The target is an acylphosphatase from Bacillales, with the sequence: MIHQHLVVHGKVQGVGFRAYTARQAANLNIRGWVRNHPEGTVEINAAGSAEAMEAFVRAVKKGPPGSRVDLVEITSLDVPLTDQTFTIRR

The starting binder, a nanobody numbered sequentially along its chain, was: QVQLVESGGGLVRPGGSLRLSCAASGSIFSLIGMGWYRQAPGKQRELVARILNDGSTYYADSVKGRFTISRDNAKNAVYLQMNSLKPEDTAVYYCNANRLGRRLTYYWGQGTQVTVSS

Predicted starting complex, target first:
Amino acid sequence: MIHQHLVVHGKVQGVGFRAYTARQAANLNIRGWVRNHPEGTVEINAAGSAEAMEAFVRAVKKGPPGSRVDLVEITSLDVPLTDQTFTIRR
Amino acid sequence: QVQLVESGGGLVRPGGSLRLSCAASGSIFSLIGMGWYRQAPGKQRELVARILNDGSTYYADSVKGRFTISRDNAKNAVYLQMNSLKPEDTAVYYCNANRLGRRLTYYWGQGTQVTVSS
């Protein structure tokens, strides 16, 4: 199980990014959450199998139509993620 | 708490160069990345360049090939070398860092003015 924190920079708020992310997470059995950060980034906390997380990160780097993903800052975390589903947070 | 101090701004003619510096102090052990944003009057703040802990870098398309970001890990400082400056680079430049503790927190410097004018 891989647990990663992602910060997505670019034109990423107001473009359906959170809904896109939740859909990708559901398809890949990723647990965690996504939110818009007040600083204008999208923040994601996610965990899944190594293969699922790799596919998930690729999808996040692509983003939905209408977005522009400039940079994804990724931090690997050792603590287990306790979330049982993937949710959109405020 | 993290504090960021910028320096190196000023007035320069088109085609000139400036080097911006940003030093970080305080609770810096969990910094994810450091970099530079800029804001011109009446415009939104935009990301210019960023350097991550692993040394990887990002540049906005408008500055690629002209600006270089670098990091001095011993001093916890980042630098922005700005070459071939254009009037459209005129802005207040802000150092920014994010830290991942229990929650993600952003820190901003006070800004340094860069003016490119003939």

All structures and binding effects described here are computed estimates that only experiments could confirm.

The first trial applied Leu52Trp + Asn98Val to the starting design. In CDR2, Leu52 lay against target Leu71 and Glu73, and in CDR3, Asn98 hydrogen-bonded to the same glutamate. The variant was predicted to bind far more weakly and was discarded. It could not be placed reliably on the target; tryptophan may have crowded the site, and valine's side chain cannot form the hydrogen bond.

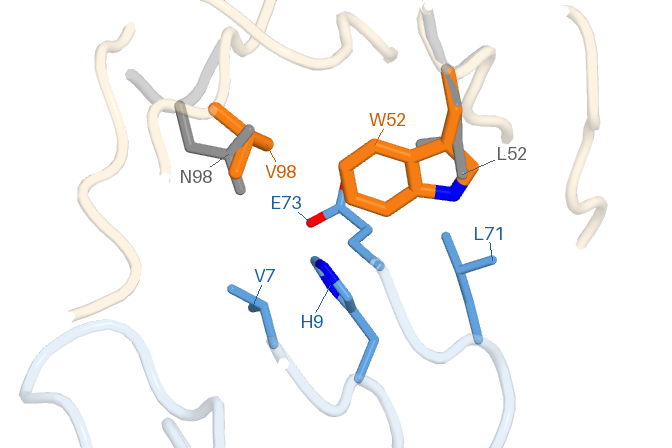
Leu52Trp + Asn98Val laid onto the earlier pose near target His9, Leu71 and Glu73, with old side chains gray, new ones orange and target residues blue. Each close-up shows one of several predicted models, with close polar atoms joined by dashes; only those that persist from model to model count as bonds in the text.

The second trial made Tyr58Trp + Tyr106Arg. Tyr58, in CDR2, rested on target Asp70 and Leu71, while Tyr106, in CDR3, touched target His37 and Glu39 and hydrogen-bonded to Thr41. Predicted affinity rose, and the variant became the running best. Trp58 kept its neighbors and added a hydrogen bond to the Asp70 backbone. Arg106 gave up Thr41 but formed a salt bridge with Glu39, its positive charge complementing that acidic loop. Either gain may have outweighed the loss of binder Ile32 and Asn98 contacts with target Glu73.

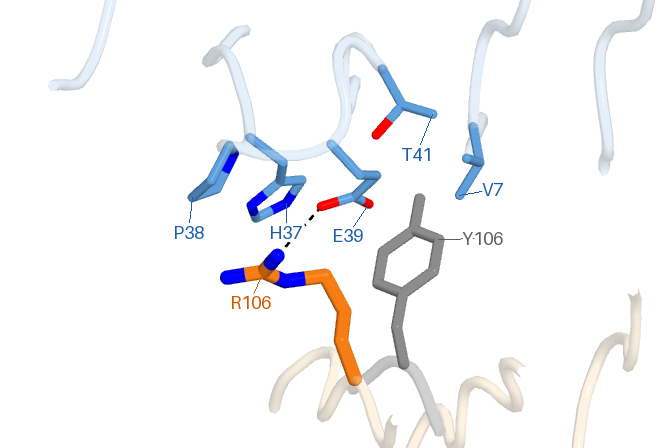
Tyr106Arg among target His37, Glu39 and Thr41.

Ile32Gln + Gly33Ala altered CDR1 residues at the rim of the interface, both grazing target Glu73 and Ile32 also grazing Thr75. The pair was predicted to destabilize the complex severely and was dropped. The new residues remained peripheral, and binder Arg50 lost contact with target His9. Such small changes explain little, although replacing glycine may have strained the loop.

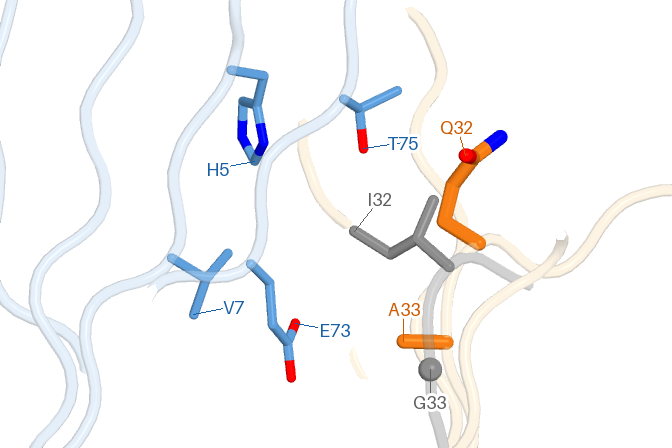
Ile32Gln + Gly33Ala near target Glu73 and Thr75.

The fourth trial, Leu31Phe + Asn53Arg, changed a CDR1 and a CDR2 residue that had no persistent contact with the target. This variant was predicted to bind more tightly and replaced the running best. Neither new side chain made steady contact either, so the contacts do not explain the gain. An effect on loop shape or overall charge is conceivable.

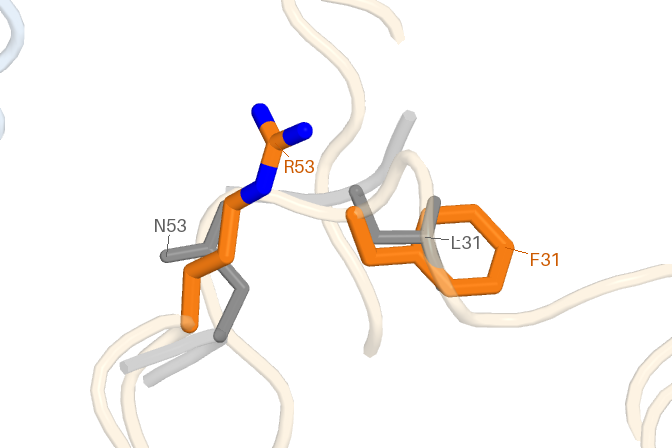
Leu31Phe + Asn53Arg, with no target residue close enough to be drawn.

Leu100Thr + Arg106Ile came next, both in CDR3. Leu100 lay across target His5, Thr75 and Leu77, and Arg106 now had a hydrogen bond to target His37 alongside its salt bridge with Glu39. Predicted affinity fell sharply, and neither swap was kept. Thr100 hydrogen-bonded to His5 but no longer reached Leu77, while Ile106 merely leaned on His37. The lost nonpolar cover and charge pairing probably cost more than the new bond returned.

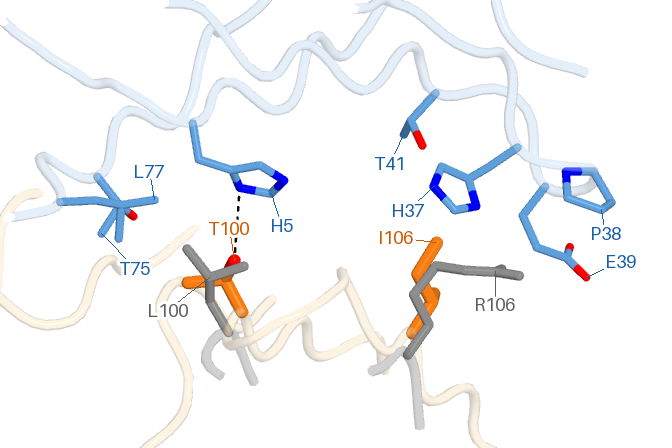
Leu100Thr + Arg106Ile with target His5, His37, Glu39, Thr75 and Leu77.

In the sixth trial, Leu100Ile + Leu104Ile replaced CDR3 leucines with their isomer. Both touched target His5, with Leu100 extending to Thr75 and Leu77, and Leu104 to Glu43. The swaps were expected to reduce affinity greatly and were set aside. Ile100 lost His5, Ile104 lost Glu43, and binder Arg106 lay less closely against target Glu39. Isoleucine branches nearer the backbone than leucine, which suggests that shape mattered here as well as hydrophobicity.

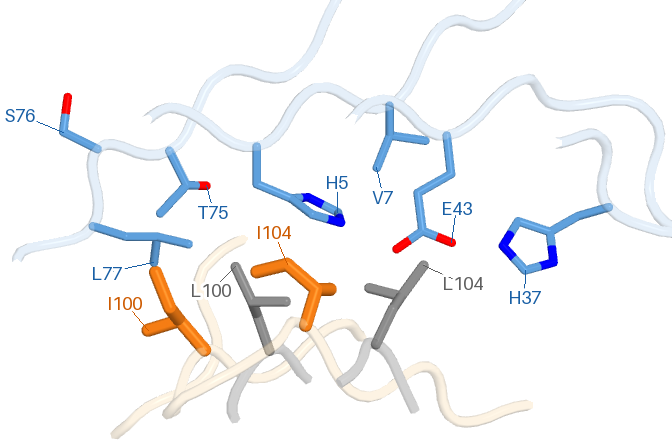
Leu100Ile + Leu104Ile with target His5, Glu43, Thr75 and Leu77.

Ile32Ala + Leu100Phe shortened the residue skimming target Glu73 and Thr75 and enlarged the one covering His5, Thr75 and Leu77. Much weaker binding was predicted, so the running best stood. Ala32 stayed marginal, and Phe100 reached target Val7 instead of Leu77. The ring may have displaced the rest of CDR3, since Leu104 lost target His5 and Arg106 lost its hydrogen bond to target His37.

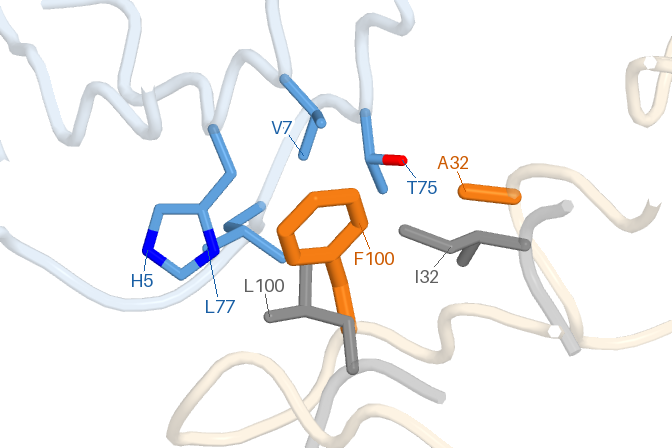
Ile32Ala + Leu100Phe near target His5, Val7, Thr75 and Leu77.

The eighth trial combined Leu100Ile + Arg106Ile, changing the leucine beside target His5, Thr75 and Leu77 and the arginine bonded to His37 and Glu39. The predicted destabilization was large, and the variant was rejected. Ile100 lost Leu77. Ile106 still touched His37 and Glu39 but could form neither polar bond, suggesting that simply filling this space was insufficient.

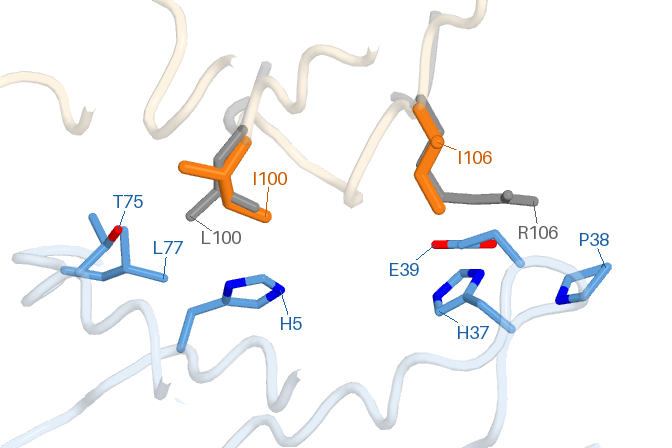
Leu100Ile + Arg106Ile with target His5, His37, Glu39, Thr75 and Leu77.

Leu52Phe + Leu100Ile followed. In the running best, Leu52 touched only target Glu73, while Leu100 spanned His5, Thr75 and Leu77. Predicted affinity dropped steeply, and the leucines were retained. Ile100 preserved its partners this time, and Phe52 added target Leu71, but binder Arg50 lost target His9. The ring may have nudged that arginine aside, though the contacts hardly account for so large a fall.

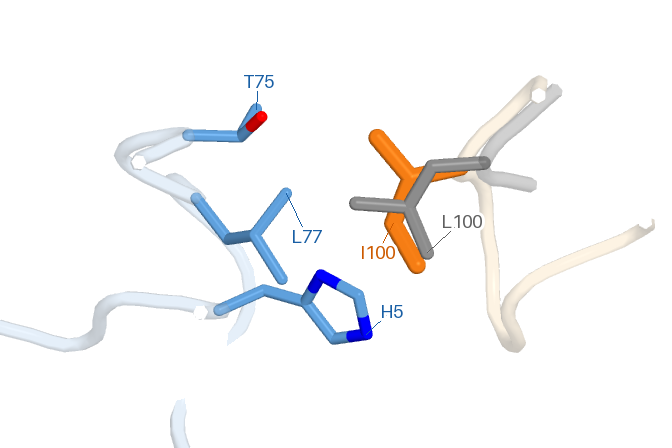
Leu100Ile against target His5, Thr75 and Leu77.

The tenth trial, Ile32Arg + Trp58Tyr, put a positive charge at the position grazing target Glu73 and Thr75, and restored tyrosine where Trp58 engaged Asp70 and Leu71. The variant was predicted to bind much more weakly and was abandoned. No dependable pose emerged, so there was no evidence that Arg32 paired with Glu73. Losing tryptophan's backbone hydrogen bond may have contributed.

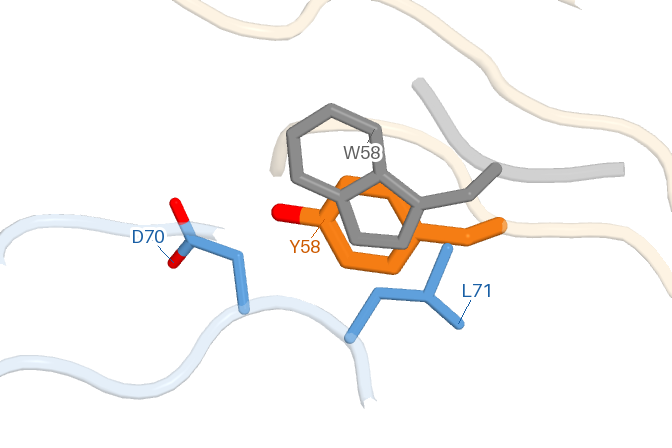
Trp58Tyr beside target Asp70 and Leu71.

Leu104Phe + Arg106Phe placed rings where leucine met target His5 and Glu43 and arginine met His37 and Glu39. A large reduction in affinity was expected, and the pair went no further. Phe104 widened its reach to target Val7 and His37, while Phe106 lay against Glu39 and Thr41. The broader packing apparently did not compensate for the arginine's salt bridge and hydrogen bond.

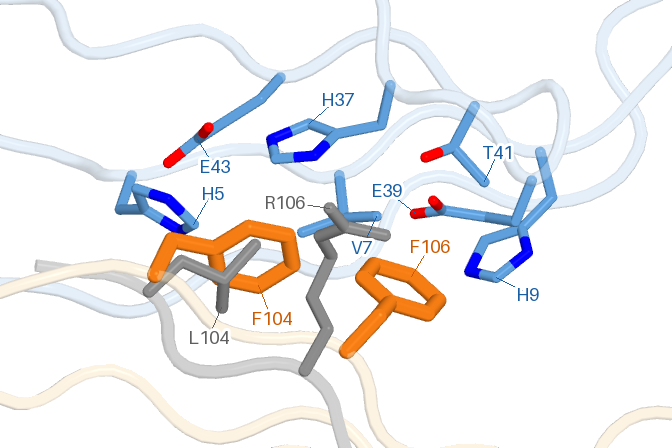
Leu104Phe + Arg106Phe among target His5, Val7, His37, Glu39, Thr41 and Glu43.

In the twelfth trial the swaps were Arg50Thr + Arg106Asp. Arg50, in CDR2, stretched across target His9 and Leu71 and formed a salt bridge with Glu73, as Arg106 did with Glu39. Predicted affinity fell a long way, leaving the running best unchanged. The complex could not be modelled with confidence. Neither replacement can form a salt bridge with glutamate, and aspartate would probably repel Glu39.

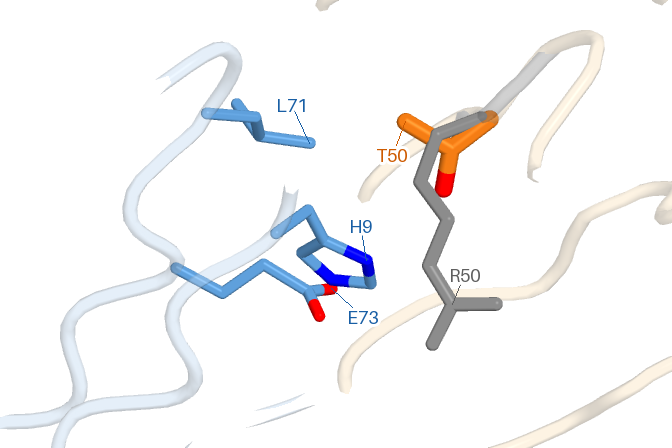
Arg50Thr laid onto the earlier pose beside target His9, Leu71 and Glu73.

Ile32Asn + Arg50Tyr changed the isoleucine at the edge of target Glu73 and Thr75 and the arginine paired with Glu73. The swaps were predicted to destabilize the complex greatly and were not adopted. The binding arrangement was uncertain, but tyrosine, though large and able to hydrogen-bond, lacks the charge that presumably suited Glu73.

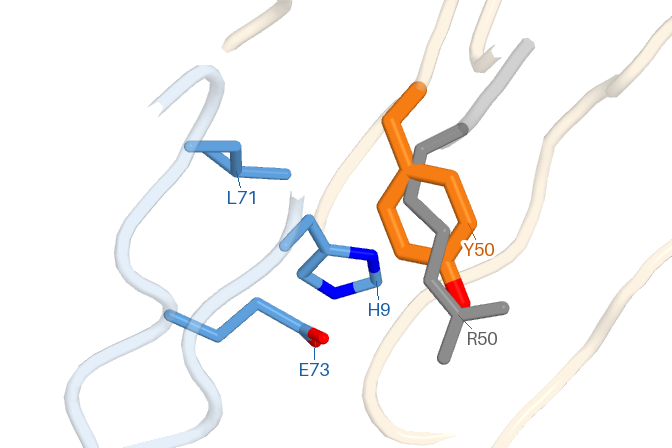
Arg50Tyr with target His9, Leu71 and Glu73.

The fourteenth trial, Arg50Glu + Trp58Phe, reversed the charge facing target Glu73 and reduced the ring lying on Asp70 and Leu71. The variant was predicted to bind far more weakly and was also discarded. No trustworthy pose was obtained. Repulsion from Glu73 is a plausible cause, compounded by phenylalanine's inability to donate a hydrogen bond to the Asp70 backbone.

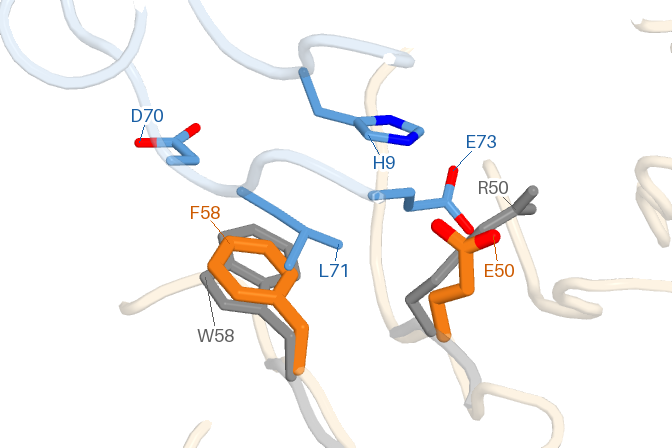
Arg50Glu + Trp58Phe laid onto the earlier pose near target His9, Asp70, Leu71 and Glu73.

Trp58Tyr + Arg106Glu replaced the residues bonded to the target's Asp70 backbone and to its His37 and Glu39, respectively. Predicted affinity declined sharply, and the running best was kept. Tyr58 held its packing without the backbone bond. Glu106 hydrogen-bonded to target Thr41 and no longer touched Glu39, which paired with binder framework Arg45 instead. That substitute salt bridge seemingly could not offset the losses.

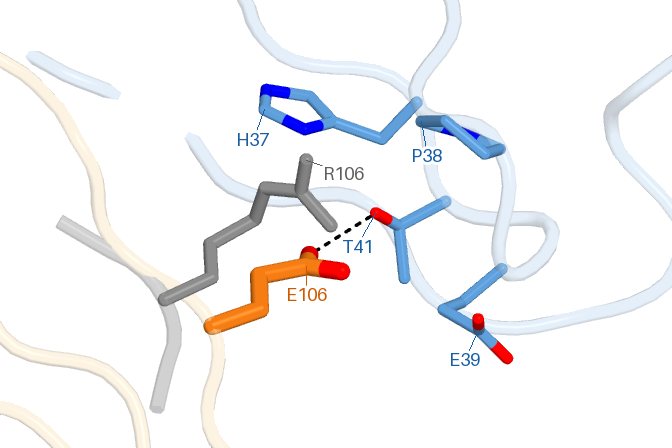
Arg106Glu with target His37, Glu39 and Thr41.

The sixteenth trial introduced Gly33Asn + Leu100Gly, adding a side chain at the fringe of target Glu73 and removing the one over His5, Thr75 and Leu77. This was expected to reduce affinity substantially, and the variant was set aside. Asn33 hydrogen-bonded to Glu73, but Gly100 only brushed target Thr75, Ser76 and Leu77. The binder shifted and Trp58 lost its backbone bond, suggesting that Leu100 had helped to position the whole interface.

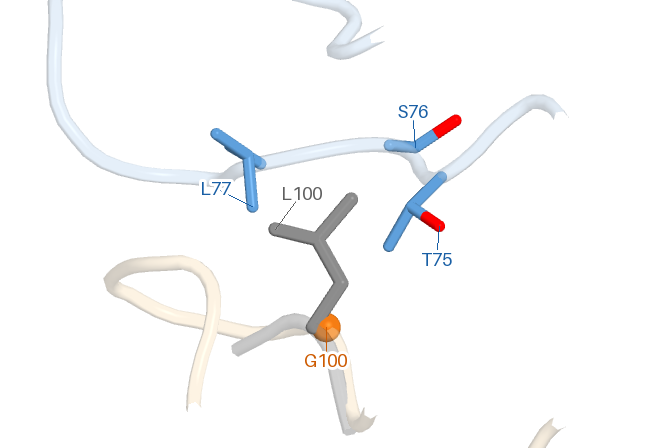
Leu100Gly near target Thr75, Ser76 and Leu77, with the old binder laid onto the new pose.

Trp58Tyr + Leu100Gly altered the tryptophan on target Asp70 and Leu71 together with the leucine on His5, Thr75 and Leu77. The complex was predicted to be much less stable, and neither swap was carried forward. Tyr58 again lacked the backbone bond, Gly100 made no lasting contact, and Arg106 lost its hydrogen bond to target His37. The pose moved here too, consistent with an anchoring role for Leu100.

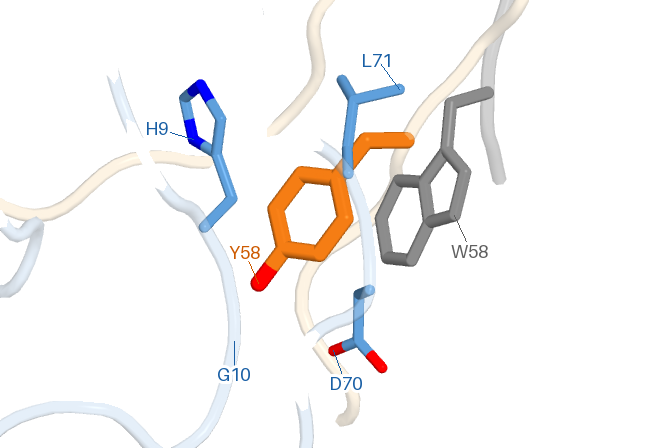
Trp58Tyr beside target Asp70 and Leu71.

The best design overall came from the fourth trial and carried Leu31Phe + Asn53Arg + Tyr58Trp + Tyr106Arg. It was predicted to bind far more tightly than the starting design, with moderate confidence in its modelled interface. Its sequence was: QVQLVESGGGLVRPGGSLRLSCAASGSIFSFIGMGWYRQAPGKQRELVARILRDGSTWYADSVKGRFTISRDNAKNAVYLQMNSLKPEDTAVYYCNANRLGRRLTRYWGQGTQVTVSS

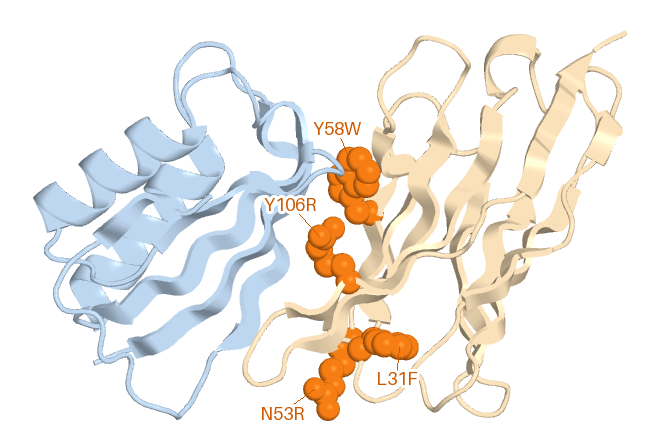
The final complex, with the target pale blue, the binder pale orange and side chains that differ from the start as orange spheres.

Because swaps were always made in pairs, individual contributions remain inferences. The predictions favor a binder that answers the target's exposed glutamates with positive charge: Arg50 at Glu73 on a strand, and Arg106 at Glu39 on a loop, where it also hydrogen-bonds to His37. They favor tryptophan at binder position 58, covering target Leu71 while bonding to the Asp70 backbone. Leucine is preferred at position 100 over target His5, Thr75 and Leu77, at 104 beside target His5 and Glu43, and at 52 against target Glu73. Framework residues complete the interface, with binder Tyr37 and Leu47 meeting target His9 and binder Trp108 meeting target Glu39. Phe31 and Arg53 are worth retaining, although their role is unexplained.

The predictions argue against neutral or acidic replacements for the interface arginines, smaller rings at position 58, and aromatic, beta-branched or truncated substitutes for the interface leucines. Every variant that altered Ile32 or Gly33 was also disfavored. Additional contacts were no guarantee of higher predicted affinity, which seemed to depend more on matched charge and side-chain shape.